The target is the mRNA-degrading endonuclease RelE from Clostridia.

Target sequence: MYKILPLKKKIEKSIRELPPAYRNKLKDAFQEIETSPYYHPTGKISPFKGNLKHLGWHYDLSDNYRIHYEIDEATKEITITYIGPHPKYK

Starting nanobody, numbered sequentially along its chain: QVQLQESGGGLVQPGGSLRLSCAASGDISSIDAMGWYRQSPGKQRELVATIHDNGFTYHVYSVKGRFTISRENAKNAWYLQMNSLKPEDTGVYYCHALLRGRRTSWGQGTQVTVSS

Predicted starting complex, target first:
Amino acid sequence: MYKILPLKKKIEKSIRELPPAYRNKLKDAFQEIETSPYYHPTGKISPFKGNLKHLGWHYDLSDNYRIHYEIDEATKEITITYIGPHPKYK
Amino acid sequence: QVQLQESGGGLVQPGGSLRLSCAASGDISSIDAMGWYRQSPGKQRELVATIHDNGFTYHVYSVKGRFTISRENAKNAWYLQMNSLKPEDTGVYYCHALLRGRRTSWGQGTQVTVSS
């Protein structure tokens, strides 16, 4: 039902710069996000909270790497906004 | 550890209503979100609805407008109100908790059967 929009150039660059282990996980991660963007049964998906609520949602590739995304519920479209290491002190 | 126990399932005619309950015990303060899943025979469990500790709720398209997830903090309980039930809603319903530290817990399931 949900669909990830074409990735922006900065996101494509971020993917090329990922360690291979995380790059290999992305296809499955994107499929999981498209299938159920608000809840993951092993806890990989959480909303940003508090002052960061406007950032939307994140999917944890690991303790140290994550995907950020926003959802347009009216159109069922998902925009990937960040892929990379967990931002420091965030 | 968190233990979850569902109740409220049963046999109901099409168009009828049921209210499922999920009672939680143990480390309740660690629960970040709850979901209801269902499983029809021969199929995988599928998400039905979720409620996060910030109050955000989501219902999948097939149940939106008919089912409502809610929480009663005073009783450490979560509910799924199911209205306008259809034969397609038949299955075993499970509550599921996301806990702090990416731990999770499943309930044992309750059968819902919608048939004439």

All structures and outcomes here are computed, so each change in binding is a prediction rather than a measurement.

## Trial 1: H96T

H96T, in the nanobody's CDR3, is predicted to destabilize the complex severely. In the starting design, H96 lies against target Y39 and P41. It makes both a backbone and a side-chain hydrogen bond to Y39, and another to the backbone of P41. With threonine, no reliable binding arrangement emerges. The shorter side chain probably cannot span these partners as the imidazole ring does. The starting design remains the running best.

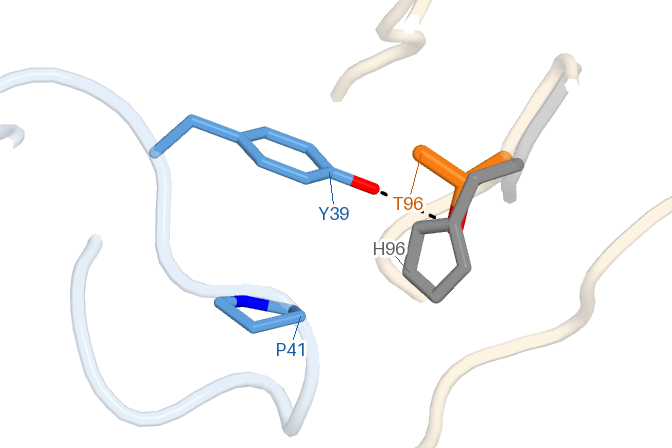
H96T is shown near target Y39 and P41, with the old side chain in gray, the new one in orange and the target's residues in blue. Throughout, dashed lines are the polar contacts of just the one model drawn; the discussion ignores those that don't recur across predictions.

## Trial 2: A97F

For A97F, also in CDR3, the predicted effect is strongly negative. A97 only grazes target Y39, and the variant cannot be placed on the target with confidence. So slight a contact does not explain the loss, though a bulky ring may disturb the segment that holds neighboring H96 in place. Alanine stays.

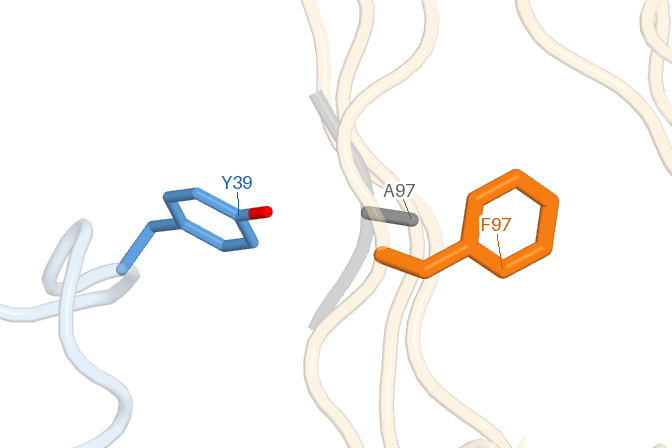
A97F is shown beside target Y39.

## Trial 3: T50K/F56Y/Y58H

The CDR2 combination T50K/F56Y/Y58H brings a large predicted loss. In the running best, T50 rests against target Y39, F56 against Y38 and W57, and Y58 against Y2 and Y38. The mutations bring a long, charged side chain and two more polar rings to this aromatic surface, and the binding geometry becomes uncertain. Any of the three could be responsible, and none is kept.

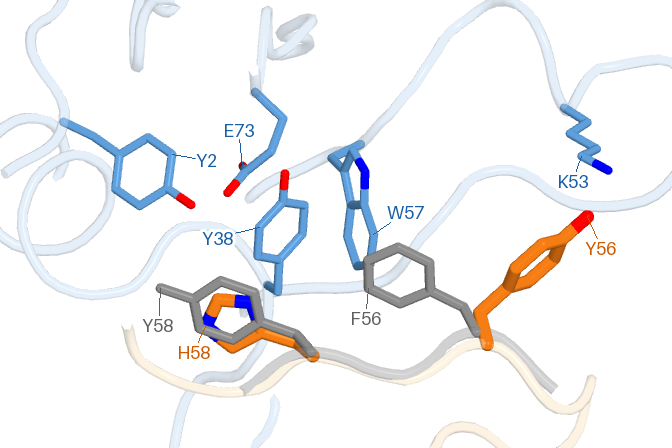
F56Y and Y58H are laid onto the earlier design's pose, among target Y2, Y38 and W57.

## Trial 4: G35S

With G35S in CDR1, the modelled interface deteriorates sharply. G35 forms a backbone hydrogen bond to target Y39, whereas the serine variant has no dependable pose. Serine has the same backbone groups, so the contact alone does not explain the result. Its hydroxyl may be poorly accommodated so close to the tyrosine. The mutation is dropped.

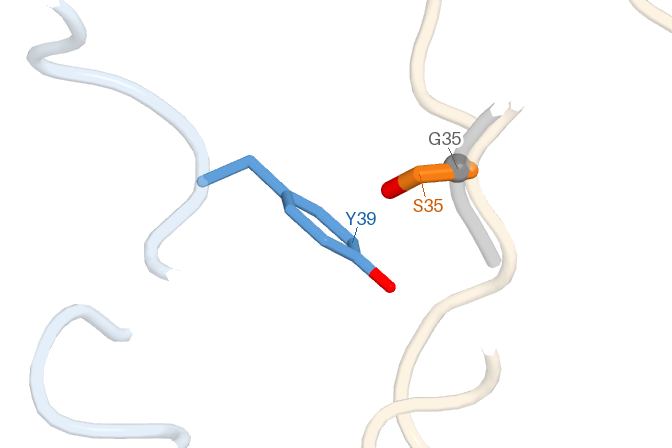
G35S is overlaid on the earlier design's pose beside target Y39.

## Trial 5: R102G

R102G, in CDR3, is predicted to destabilize the complex. The arginine lies against target G43 and forms salt bridges with D60 and D63, while glycine makes only a glancing contact with T42. The likely cost is the removal of a long, positive side chain that reaches two carboxylates. The nanobody keeps a recognizable pose without it, but the running best retains R102.

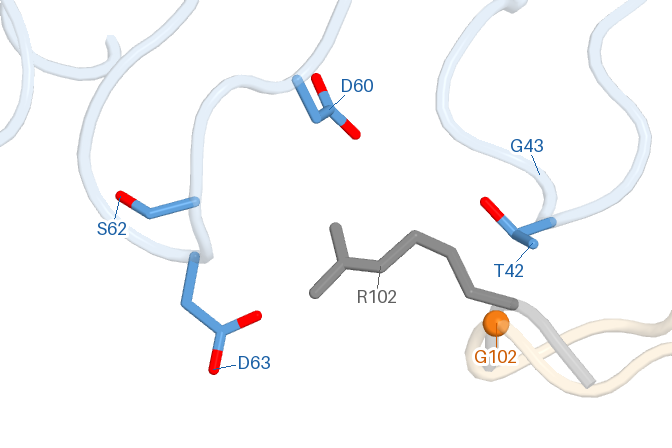
R102G is shown with target T42, G43, D60 and D63.

## Trial 6: H52L

A large predicted loss follows H52L in CDR2. H52 sits against target P47 and W57 and hydrogen-bonds to the backbone of Y38. With leucine, the placement of the nanobody is unresolved. Leucine offers a nonpolar surface but no side-chain hydrogen bond, which suggests that this site needs the histidine's flat shape, its polar nitrogens or both. H52 is retained.

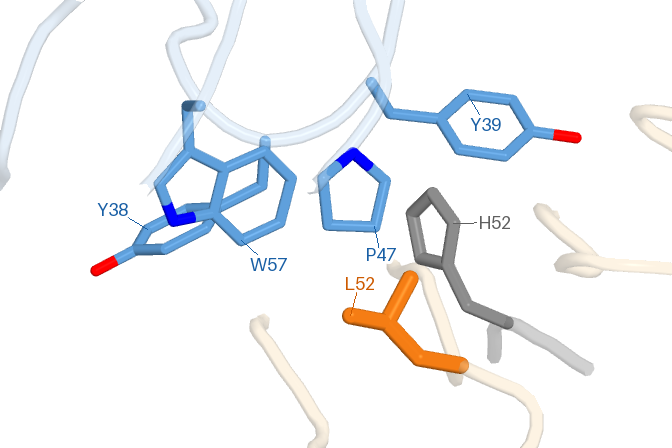
H52L is shown among target Y38, Y39, P47 and W57.

## Trial 7: T50Q

The predicted effect of T50Q in CDR2 is strongly negative. The compact threonine contacts target Y39, and the glutamine variant finds no convincing fit. A longer polar side chain may crowd the tyrosine. The same could apply to lysine in trial 3, although that mutation is not tested alone. The running best is unchanged.

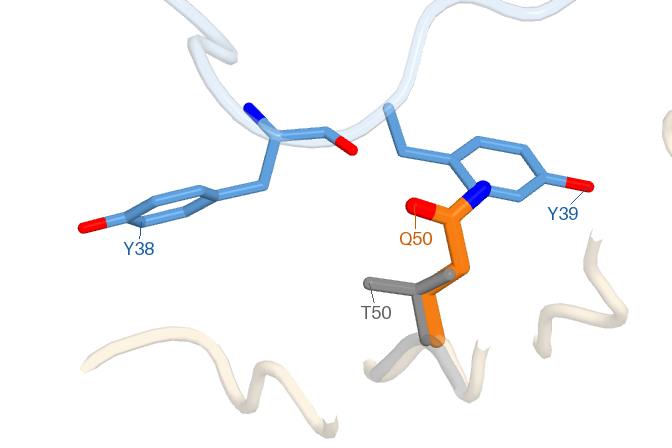
T50Q is superimposed on the earlier design's pose near target Y38 and Y39.

## Trial 8: D53Y/Y58F/L98Y

D53Y/Y58F/L98Y, spanning CDR2 and CDR3, is predicted to destabilize the complex greatly. Beforehand, D53 forms a salt bridge with target K49, Y58 contacts Y2 and Y38, and L98 leans against Y39. The variant gives no trustworthy pose. Losing the charge at 53 and adding bulk at 98 are both plausible causes, but this trial cannot separate the three mutations. The set is discarded.

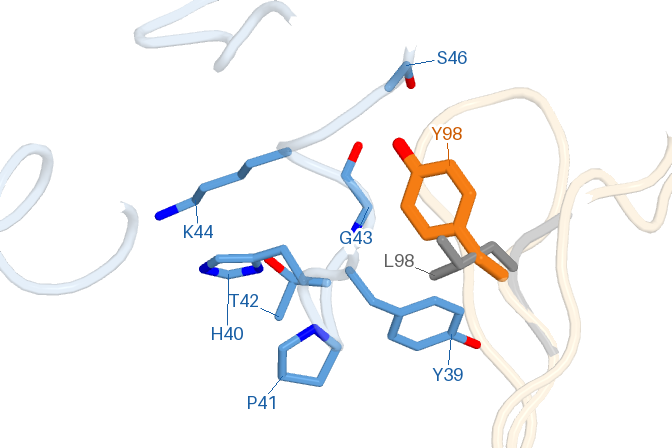
L98Y is laid onto the earlier design's pose beside the target stretch from Y39 to K44.

## Trial 9: N54T

N54T, in CDR2, yields a predicted gain. The asparagine only brushes target P47, whereas threonine settles against K49, the salt-bridge partner of nanobody D53. Lysine has a long hydrocarbon stem beneath its charged tip, and threonine's methyl group may suit that surface. The N54T variant becomes the running best.

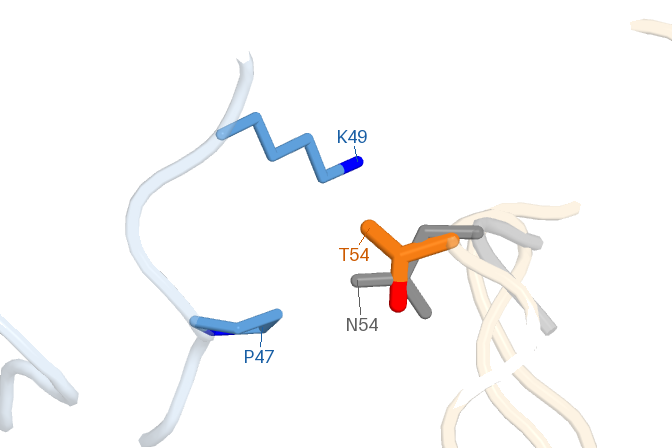
N54T is shown with target P47 and K49.

## Trial 10: T104D

The modelled interface deteriorates with T104D in CDR3. T104 rests against target T42, but aspartate loses that contact and only skims P41. Nanobody R102 also changes partners, giving up G43 while gaining close contact with D60 and a hydrogen bond to the backbone of S62. These additions apparently do not compensate, and a short, charged side chain seems a poor cover for T42. The running best keeps T104.

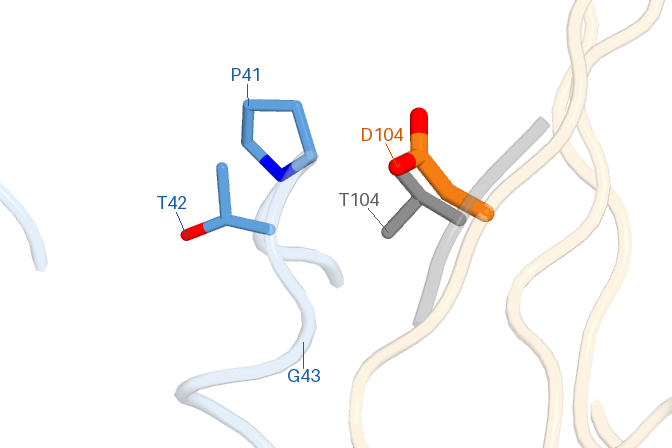
T104D is shown beside target P41, T42 and G43.

## Trial 11: Y58F

Y58F, in CDR2, leaves predicted binding essentially unchanged. Tyrosine contacts target Y2 and Y38, while phenylalanine keeps only Y38. The hydroxyl and the Y2 contact therefore appear dispensable, which also makes Y58F an unlikely sole cause of the loss in trial 8. With no clear advantage, the variant does not replace the running best.

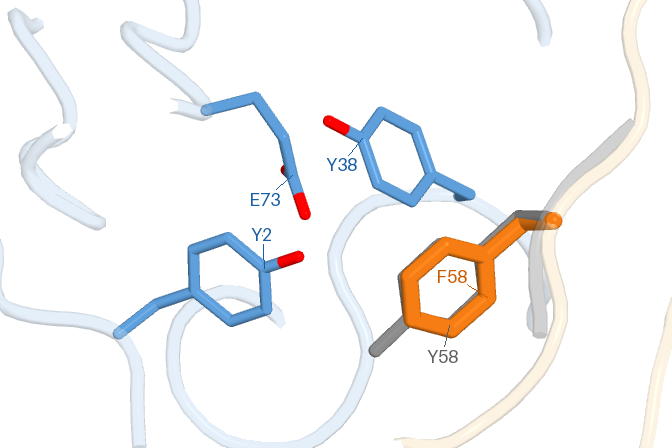
Y58F is shown with target Y2, Y38 and E73.

## Trial 12: L98N

L98N, in CDR3, is predicted to stabilize the complex. Like leucine, asparagine lies against target Y39, and it adds a hydrogen bond to the backbone of H40. Nanobody R102 also gains close contact with D60. The two side chains are similar in size, so the benefit probably comes from pairing an amide with the target's backbone while preserving the fit. L98N joins N54T in the running best.

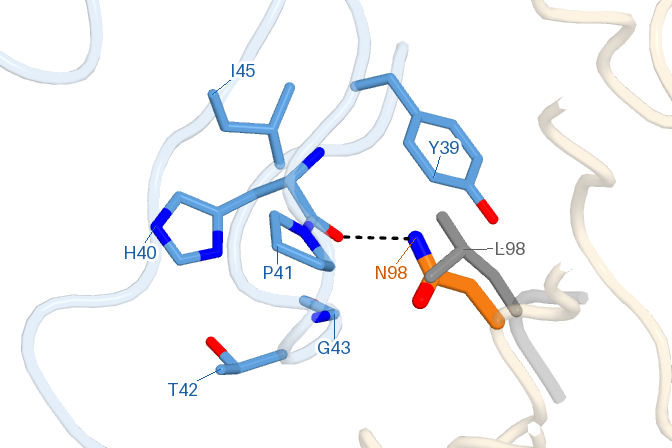
L98N is shown beside target Y39, H40 and P41.

## Trial 13: G35A/Y58F/T104Y

For G35A/Y58F/T104Y, with one mutation in each CDR, the predicted effect is positive. At 35, glycine's backbone hydrogen bond to target Y39 gives way to a packing contact from alanine. Position 58 touches Y38 both before and after, and Y104 lies against T42 as threonine did.

A methyl group may fill space beside Y39 that suits serine's hydroxyl poorly, and the tyrosine ring may cover T42 more fully. Y58F alone is neutral in trial 11, which points toward the other two mutations, but neither can be credited individually. All three enter the running best.

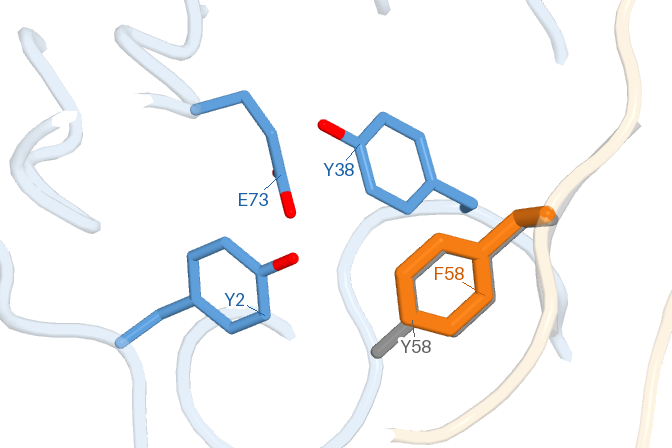
Y58F, one of the three mutations, is shown with target Y2, Y38 and E73.

## Trial 14: H96M

H96M, in CDR3, produces a large predicted loss. The histidine still contacts and hydrogen-bonds to target Y39 and P41, and with methionine no well-defined complex is obtained. Methionine has the reach that threonine lacks, yet it fares poorly too. The site thus seems to need a ring with precisely placed hydrogen-bonding groups. H96 stays.

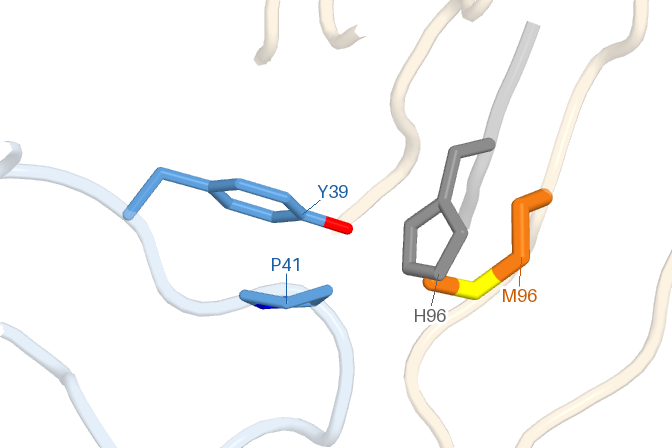
H96M is shown against target Y39 and P41.

## Trial 15: T50L/H52P/F58L

With T50L/H52P/F58L in CDR2, the modelled interface deteriorates markedly. L50 keeps threonine's contact with target Y39 and adds Y38, and L58 still meets Y38. P52, however, loses the histidine's hydrogen bond to the Y38 backbone and its contact with P47, and only grazes Y38 and W57. Elsewhere, nanobody T54 loses contact with K49, and F56 with W57.

The pattern suggests that CDR2 has loosened from the target. Proline is a plausible cause, given its constrained backbone and the result for H52L, but the two leucines may contribute. None of these mutations is carried forward.

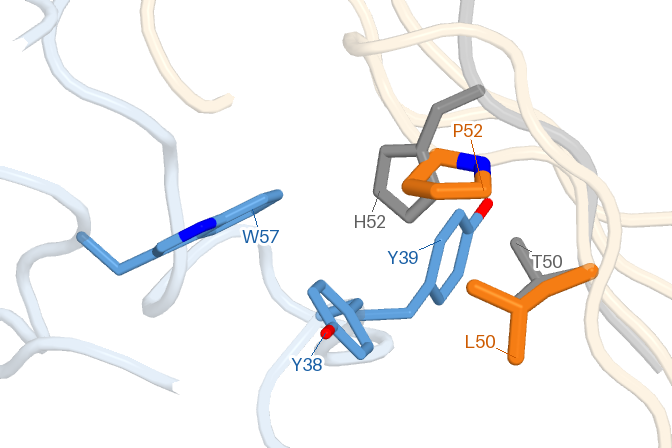
H52P and T50L are shown near target Y38, Y39 and W57, with the old binder laid onto the new pose.

## Trial 16: F56V

F56V, in CDR2, is predicted to destabilize the complex substantially. Phenylalanine touches both target Y38 and W57, whereas valine reaches only W57. Both side chains are nonpolar, so the loss probably reflects the need for a surface broad enough to bridge the two aromatic residues. F56 is retained.

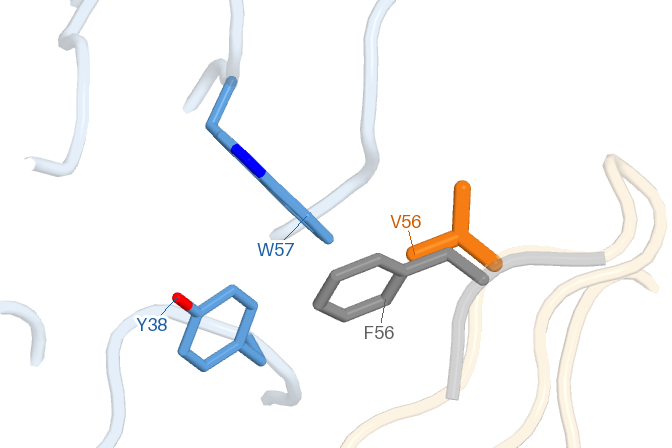
F56V is shown with target Y38 and W57.

## The resulting design

The best design overall comes from trial 13 and carries G35A/N54T/Y58F/L98N/T104Y. It has a confidently modelled interface and a large predicted gain over the starting nanobody.

Final sequence: QVQLQESGGGLVQPGGSLRLSCAASGDISSIDAMAWYRQSPGKQRELVATIHDTGFTFHVYSVKGRFTISRENAKNAWYLQMNSLKPEDTGVYYCHANLRGRRYSWGQGTQVTVSS

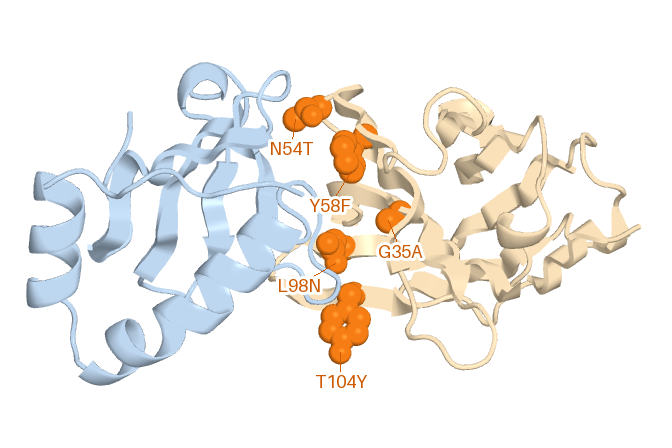
The whole final complex is shown with the target in pale blue, the binder in pale orange and the side chains that differ from the start as orange spheres.

## What the target wants from a binder

The predictions favor a close fit around target Y39, which is surrounded by nanobody A33, A35, T50, H96 and N98 and the framework residues Y37 and L47. Histidine at 96 and asparagine at 98 supply hydrogen bonds to the target loop from Y39 to P41. Small residues are preferred nearby: alanine or glycine at 35, threonine at 50 and alanine at 97.

At target Y38, P47 and W57, the predictions favor histidine at 52 to combine packing with a hydrogen bond, and a broad ring at 56. Either phenylalanine or tyrosine serves at 58. Target K49 is met by the negative charge of D53 and the compact side chain of T54, while D60 and D63 call for a long, positive side chain at 102. Threonine or tyrosine at 104 covers target T42.

The changes to avoid, on these predictions, are replacing either interface histidine, shrinking F56 and removing the arginine at 102, along with serine at 35, glutamine at 50, phenylalanine at 97 and aspartate at 104.